Student: The target is an NTF2 domain-containing protein from Pentapetalae: MDPDAVAKAFVEHYYSTFDANRSGLANLYRESSMMTFEGQKGSQGIVAKLTSLPFQQCKHSITTVDCQPTGPAGGMLVFVSGNLQLVGEQRALKFSQTFHLMSTLQGDVYVLNDIYRLNHA

The starting nanobody is: QVQLVEYGGGSVQAGGYLRLSCVASGSTSSINAMGWYRQAPGKERELVASILVTGVTNYADSVKGRFTISRDNAKNTVYLQMNSLKPEDTAVYYCAANVGLFRPIYYWGQGTQVTVSS

Predicted complex (target, then binder):
């Protein structure tokens, strides 16, 4: 499967799961994974952090997806930008997210690094 | 909807070599990795070698430097070249294909016996 197809499938899966039931993202993260959310860095309880955010119902609408392979280890950078619509808000927020995806020895993917930004400007 | 058929198993004396092949058919575009696993009597099935769709290869420590995994995309075939064989390599060798992106989802071949005698 080519890298662009993997990135597209991952993005569709990630945000549909995030918006529907974000606790379902747990199997995409490992103990070695790190997430920075709006500048707050952490590697423990990433999914618990996502489920504790002050907005529970939301919709991500994806505008761009870019991907690049990272080195010979089979990793992939995925950059996503789009809009986040919160239930009860008139304006969507702009967001961007960068994933560093790695393949397991079995060939399925997980998130090693994750940076999420709401772009307020 | 992936079928895997292994070829090339057999008996050989220690120090010998064998080449296994695994031909994939069906929905092969969904395969993100292929590999060889082995199971000796009374033991758990273990990974021997894998090759990702990206070309990245991985090997069990017990076979590094002796075994080589390779892929022929035109033939949908994965090979395992086994050199310097030892009696400890005796096992049923299974070809596996992982079609899962977010968790492992395997298809397996029926297995081929490899026997290495002293």
């Amino acid at each position: 499967m080519d890298p662009d197809a993997v990135a597209k499938a991952f993005v569709e899966h990630y945000y549909s799961t995030f918006d529907a039931n974000r606790s379902g993202l747990a199997n995409l993260y490992r103990e070695s994974s790190m997430m920075t959310f709006e500048g707050q860095k952490g590697s423990q309880g990433i999914v618990a952090k996502l489920t504790s955010l002050p907005f529970q119902q939301c919709k991500h609408s994806i505008t761009t997806v870019d991907c690049q392979p990272t080195g010979p280890a089979g990793g992939m950078l995925v950059f996503v930008s789009g809009n986040l619509q919160l239930v009860g808000e008139q304006r969507a927020l702009k967001f961007s997210q960068t994933f560093h995806l790695m393949s397991t020895l079995q060939g399925d993917v997980y998130v090693l690094n994750d940076i999420y930004r709401l772009n307020h400007a | 909807q992936v079928q895997l058929v292994e070829y090339g198993g057999g008996s050989v004396q220690a120090g010998g070599y064998l080449r296994l092949s695994c031909v994939a058919s069906g929905s092969t575009s969904s395969i993100n990795a292929m590999g060889w696993y082995r199971q000796a009597p009374g033991k758990e099935r273990e990974l021997v070698a894998s090759i990702l769709v990206t070309g990245v290869t991985n090997y069990a420590d017990s076979v590094k430097g002796r075994f080589t995994i390779s892929r022929d995309n035109a033939k949908n075939t994965v090979y395992l070249q086994m050199n310097s064989l030892k009696p400890e390599d005796t096992a049923v060798y299974y070809c596996a294909a992982n079609v899962g992106l977010f968790r492992p989802i395997y298809y397996w071949g029926q297995g081929t016996q490899v026997t290495v005698s002293s």

How does it sit?

Tutor: Every structure and binding verdict here comes from computation, not measurement. Numbering runs sequentially along each chain, without an antibody scheme.

In the binder's CDR3, F102 rests against target A9, F10, H13, L28 and V109, L101 pairs backbones with target V109, and N98 hydrogen-bonds to target Q106 and D108. CDR2 meets target A73 and L105, while CDR1 touches target G107. This design is our first reference.

Student: Does N58V/G100R push predicted affinity up or down? Binder N58 lies against target L105, and G100 grazes target G107 and D108.

Tutor: Down, sharply. The binder has no reliable placement now. Losing an amide or crowding the CDR3 loop could be responsible, but the edits can't be separated.

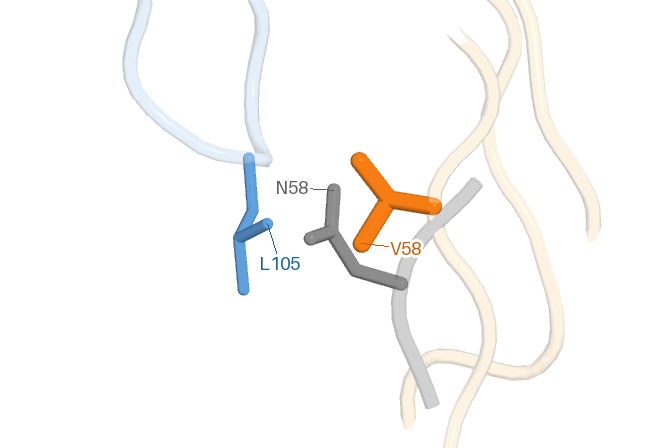
N58V beside target L105, with the old side chain gray, the new one orange and target residues blue. Each close-up shows one of several predicted models, with close polar atoms joined by dashes; the description keeps to bonds found in a majority of the models.

Student: Good or bad for modelled binding: I31L? Binder I31, in CDR1, has no consistent target contact.

Tutor: Very bad, with no dependable pose. Contacts don't explain it; perhaps isoleucine's branching helps shape the loop.

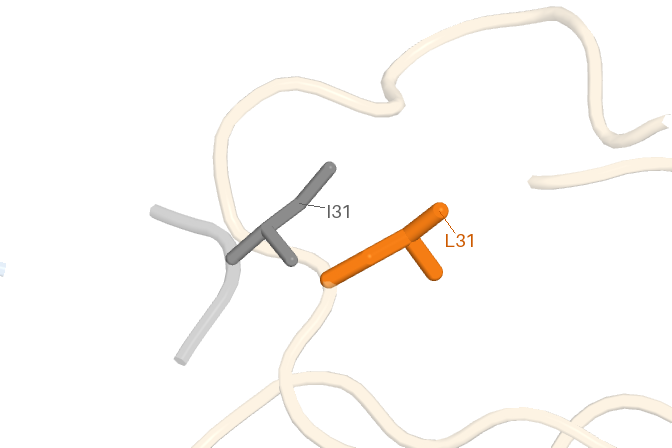
I31L, with no target residue near enough to draw.

Student: Sort S50V/R103G: predicted stronger, weaker or unchanged? Binder S50 hydrogen-bonds to target L105's backbone, and R103 brushes target D108.

Tutor: About unchanged, so the reference stays. V50 only skims target L105, and G103 skims target N27 and D108. The serine's hydrogen bond seems dispensable, unless the edits offset each other.

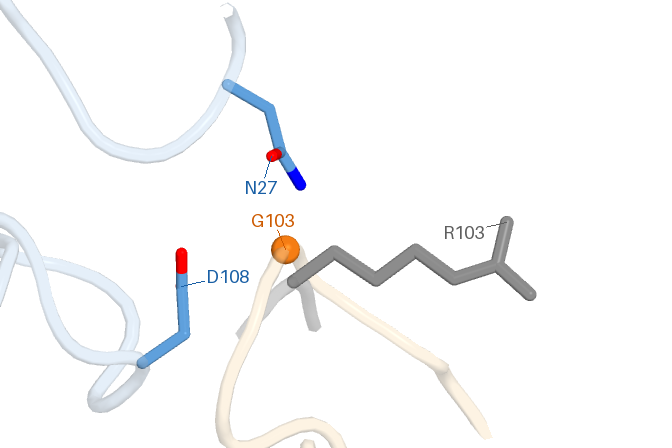
R103G with target N27 and D108.

Student: Which way does N32Y/L52I move expected affinity? Binder N32 rests on target G107, and L52 lightly meets target S103 to L105 and G107.

Tutor: Far down, and the docking becomes uncertain. Tyrosine may be too bulky there, though isoleucine's branching could also interfere.

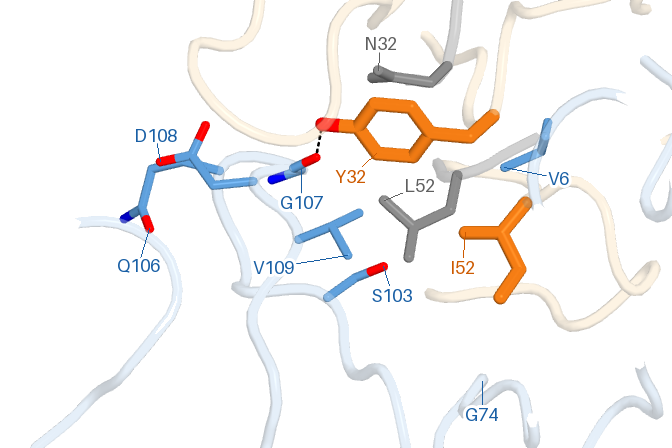
N32Y/L52I amid target V6, G74, S103 and Q106 to V109.

Student: Is N32E/Y106A predicted to help or hurt? Binder N32 and Y106 lean on target G107 and Q106, respectively.

Tutor: It hurts greatly, leaving no trustworthy pose. Glutamate might be repelled by target D108, while alanine removes an aromatic contact.

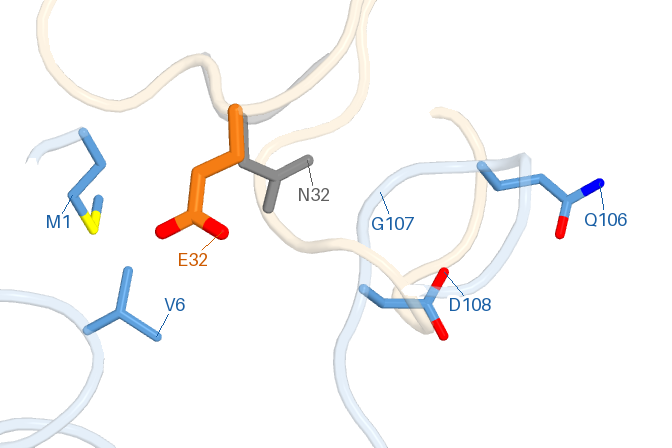
N32E overlaid on the earlier pose, with target M1, V6 and Q106 to D108.

Student: Stronger, weaker or the same in the prediction: V53I/L101Y? Binder V53 grazes target M1, and L101 has that backbone bond to target V109.

Tutor: Weaker, with no settled placement. Both side chains grow, so crowding at either site is plausible.

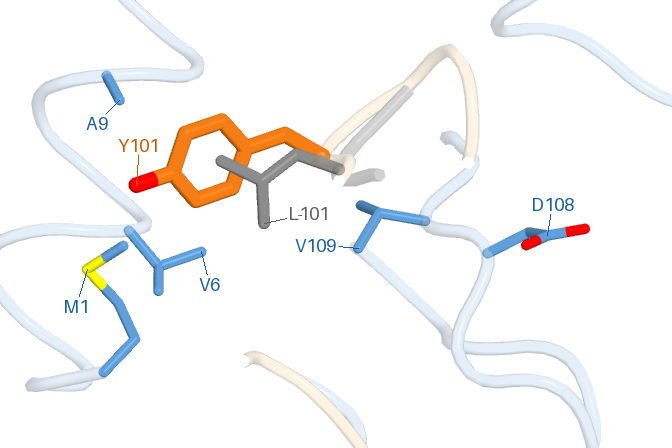
L101Y with target M1, V6, A9, D108 and V109.

Student: Does G100K alone raise or lower computed affinity? The binder's glycine just reaches target G107 and D108.

Tutor: It lowers it steeply, and no clear pose emerges. Together with the arginine round, this suggests that a long, positive side chain fits poorly here, despite the acidic target D108 nearby.

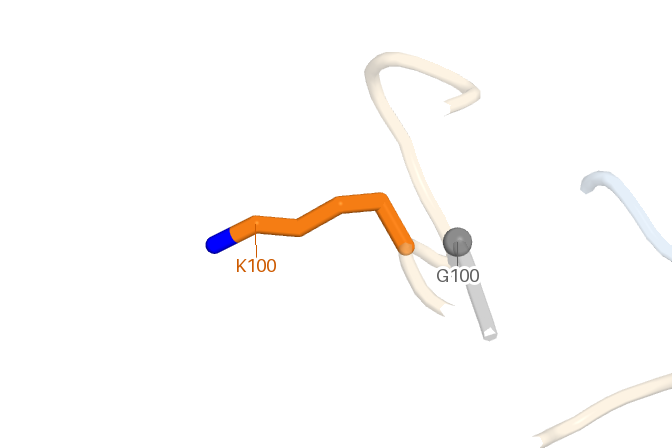
G100K, with no target residue within drawing range.

Student: Good or bad for predicted binding: L52R/Y106L? Binder L52 skims the target around S103, and Y106 lies on target Q106.

Tutor: Very bad; the arrangement is unresolved. Burying arginine's charge or losing tyrosine's flat ring could each be costly.

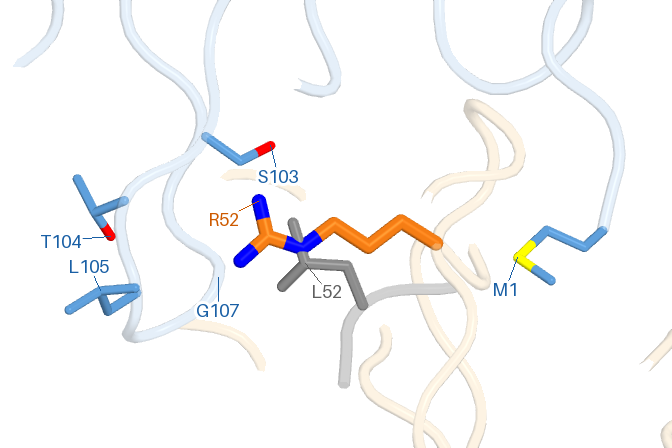
L52R near target M1, S103, T104, L105 and G107.

Student: Where does P104Y fall: expected gain, loss or no change? Binder P104 sits against target D108.

Tutor: A loss, with no convincing pose. A large ring may not fit at this point in CDR3.

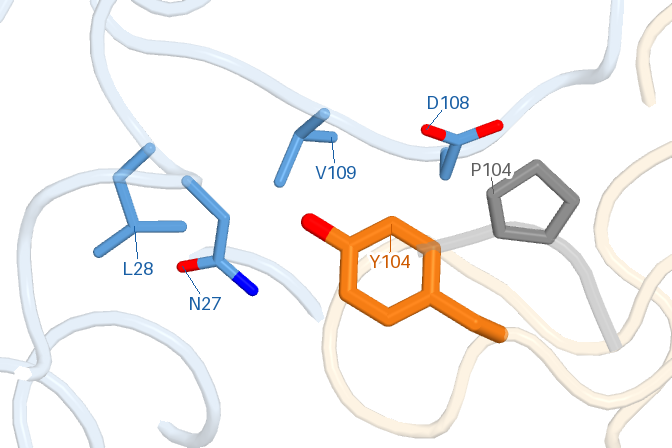
P104Y overlaid on the earlier pose, with target N27, L28, D108 and V109.

Student: Up or down for modelled affinity with S29Y/F102M? Binder S29 has no lasting contact, while F102 covers the patch around target F10 and H13.

Tutor: Down, and the placement is doubtful. Methionine may cover that patch less well, but the new tyrosine could also be responsible.

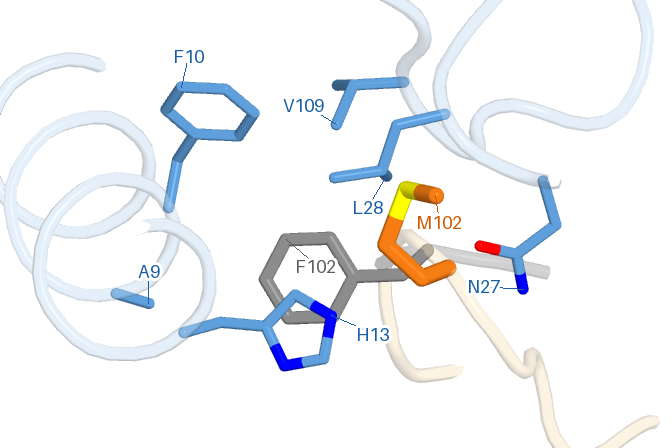
F102M overlaid on the earlier pose, with target A9, F10, H13, N27, L28 and V109.

Student: Is S30Y/S50V good or bad for expected binding? Binder S30 brushes target M1, and S50 bonds to target L105's backbone.

Tutor: Very good, and it becomes the reference. The pose shifts: Y30 lies on target A5 and A9, while V50 grazes target L105. Binder T28 and S29 pair backbones with target M1 and D2, and I31 meets target M1. Binder L101 loses its backbone bond, and N32 and N98 lose some packing.

Small alanines on a helix plausibly leave a shelf for the ring. Since S50V brings no gain alongside R103G, tyrosine is the likelier cause, though it isn't tested alone.

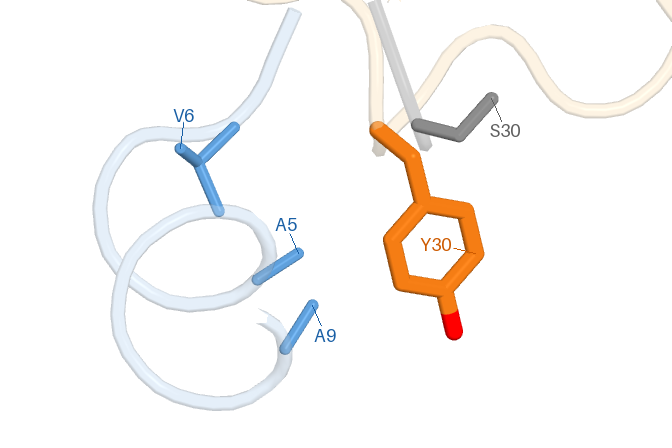
S30Y with target A5, V6 and A9, the old binder overlaid on the new pose.

Student: Classify L101E: predicted stronger, weaker or unchanged? Binder L101 now nestles against target A9, F10 and H13.

Tutor: Much weaker, without a reliable pose. That largely nonpolar helix face probably cannot compensate a carboxylate for losing its water.

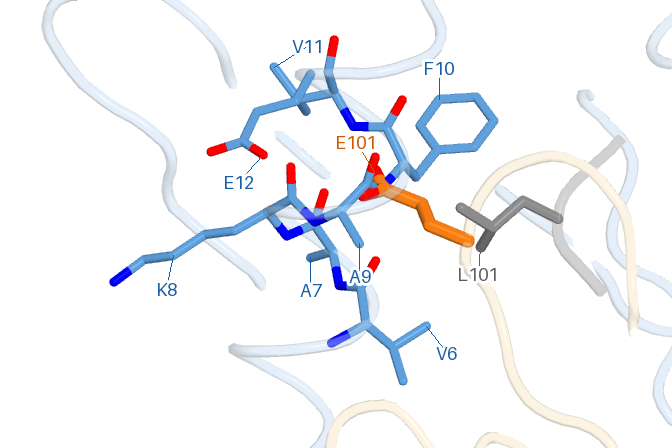
L101E overlaid on the earlier pose, with target V6 to E12.

Student: Does N98T send computed affinity up or down? Binder N98 hydrogen-bonds to target D108 and the backbone of target Q106.

Tutor: Down. T98 only brushes target Q106 and G107, and packing rearranges around binder L101 and F102. Threonine is probably too short to replace the amide's bonds.

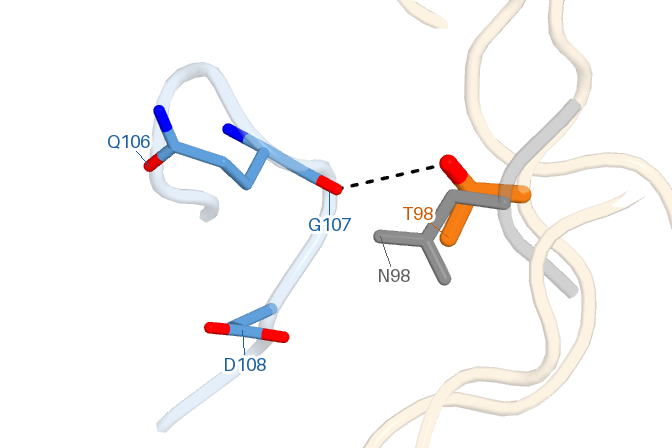
N98T with target Q106, G107 and D108.

Student: Good or bad in the prediction: L52F/L101V? Binder L52 rests on target S103, and L101 on target A9, F10 and H13.

Tutor: Bad. F52 meets target S103 and T104, and V101 meets target F10 and V109, but binder T54 loses target M76. The larger ring may displace CDR2, or valine may fill its site less well.

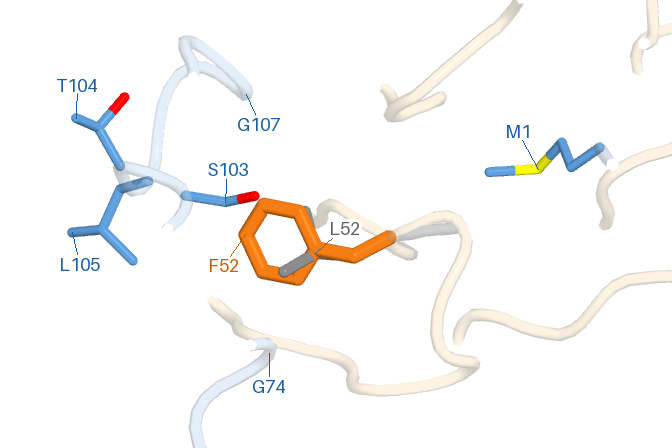
L52F with target M1, G74, S103 to L105 and G107.

Student: Then sort L101V alone, starting from those same helix contacts: is modelled binding stronger, weaker or unchanged?

Tutor: Essentially unchanged, and it isn't kept. Valine retains target A9, F10 and H13, so a smaller hydrophobe seems sufficient. That points to L52F, alone or in combination, as the previous round's problem.

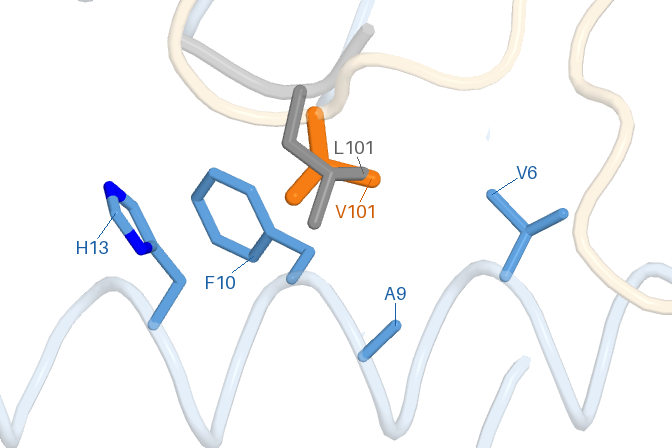
L101V with target V6, A9, F10 and H13.

Student: Does T57P/R103G lift or lower expected affinity? Neither binder residue keeps in contact with the target.

Tutor: It lifts it, giving a new reference. Neither replacement makes steady contact, but binder N32 gains hydrogen bonds to target S103 and G107, and V53 reaches target M76, while F102 leaves target T17. Proline restricts a backbone and glycine frees it, so either might act through loop shape.

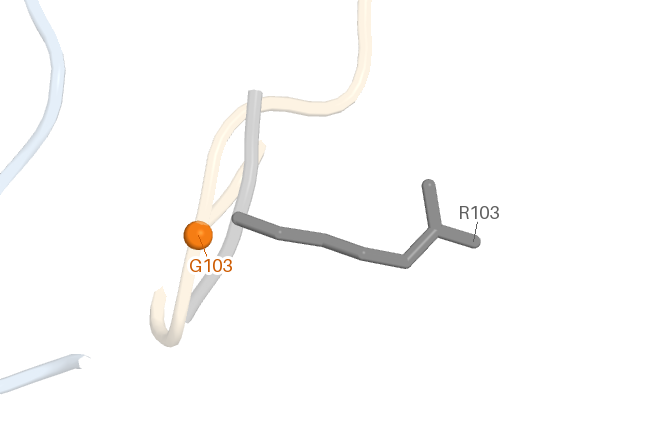
R103G, with no target residue close enough to show.

Student: Is P104G good or bad for computed binding? Binder P104 now only grazes target D108.

Tutor: Good, and it joins the reference. The G104 backbone hydrogen-bonds to target D108, and binder G100 pairs backbones with target V109. Glycine supplies the backbone NH that proline lacks, and its flexibility probably lets CDR3 settle. That apparently outweighs binder V53 losing target M76 and F102 losing target Y14 and L28.

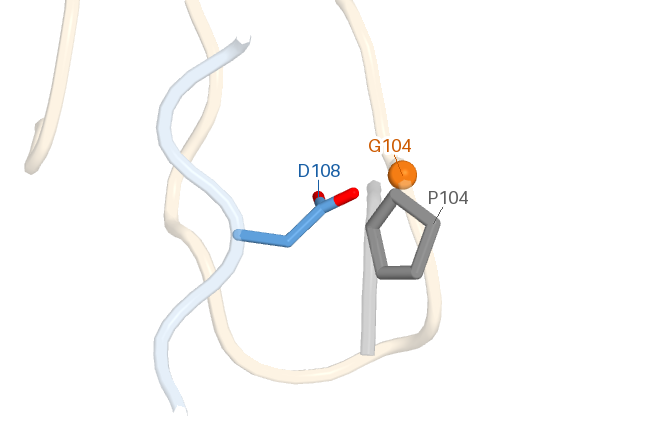
P104G beside target D108.

Student: Which bin for F102D: predicted stronger, weaker or no change? Binder F102 is left just brushing target H13.

Tutor: No real change, so the reference holds. D102 hydrogen-bonds to target H13, but binder G104 loses its bond to target D108, and L47 leaves target Q106. These may cancel, and the ring seems to contribute little in this pose.

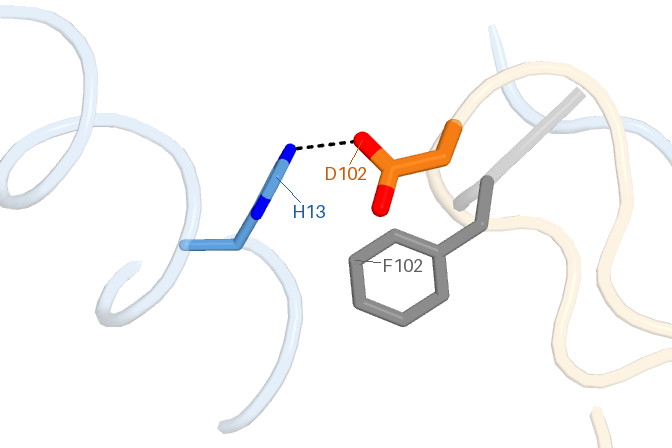
F102D beside target H13.

Student: Does V53H push modelled affinity up or down? Binder V53 is tucked among target M1, D2, P3 and V6.

Tutor: Far down. H53 keeps only target M1. Despite some new contacts elsewhere, binder Y30, I31 and N32 lose their packing on target A9, M1 and V6, respectively. The larger, more polar ring probably disrupts a snug fit at the target's N-terminus.

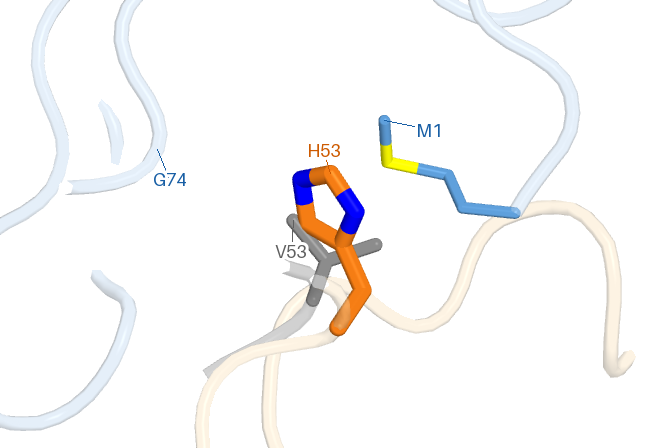
V53H with target M1 and G74, the old binder overlaid on the new pose.

Student: Which design comes out best overall?

Tutor: The one carrying S30Y/S50V/T57P/R103G/P104G, predicted to bind far better than the start, with a confidently modelled interface: QVQLVEYGGGSVQAGGYLRLSCVASGSTSYINAMGWYRQAPGKERELVAVILVTGVPNYADSVKGRFTISRDNAKNTVYLQMNSLKPEDTAVYYCAANVGLFGGIYYWGQGTQVTVSS

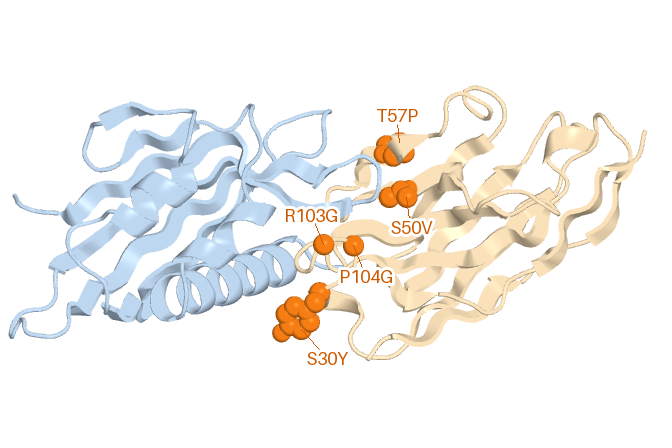
The final complex, target pale blue and binder pale orange, with side chains that differ from the start as orange spheres.

Student: So what does this target want from a binder?

Tutor: The predictions favor nonpolar cover for its N-terminus and first helix: binder Y30 over target A5 and A9, compact V53 by target P3 and V6, and leucine or valine at binder 101 against target F10 and H13. Binder S29 adds a backbone bond to target D2.

Along target S103 to V109, they favor hydrogen bonds, from the binder's asparagines at 32, 58 and 98 and its glycine backbones at 100 and 104. Binder 102 tolerates aspartate in the final pose.

They disfavor long positive side chains at binder 100, glutamate at 101, threonine at 98, histidine at 53, tyrosine at 104 and probably extra bulk at 52. Even I31L is costly in the starting design, so a residue without target contacts isn't necessarily free to change.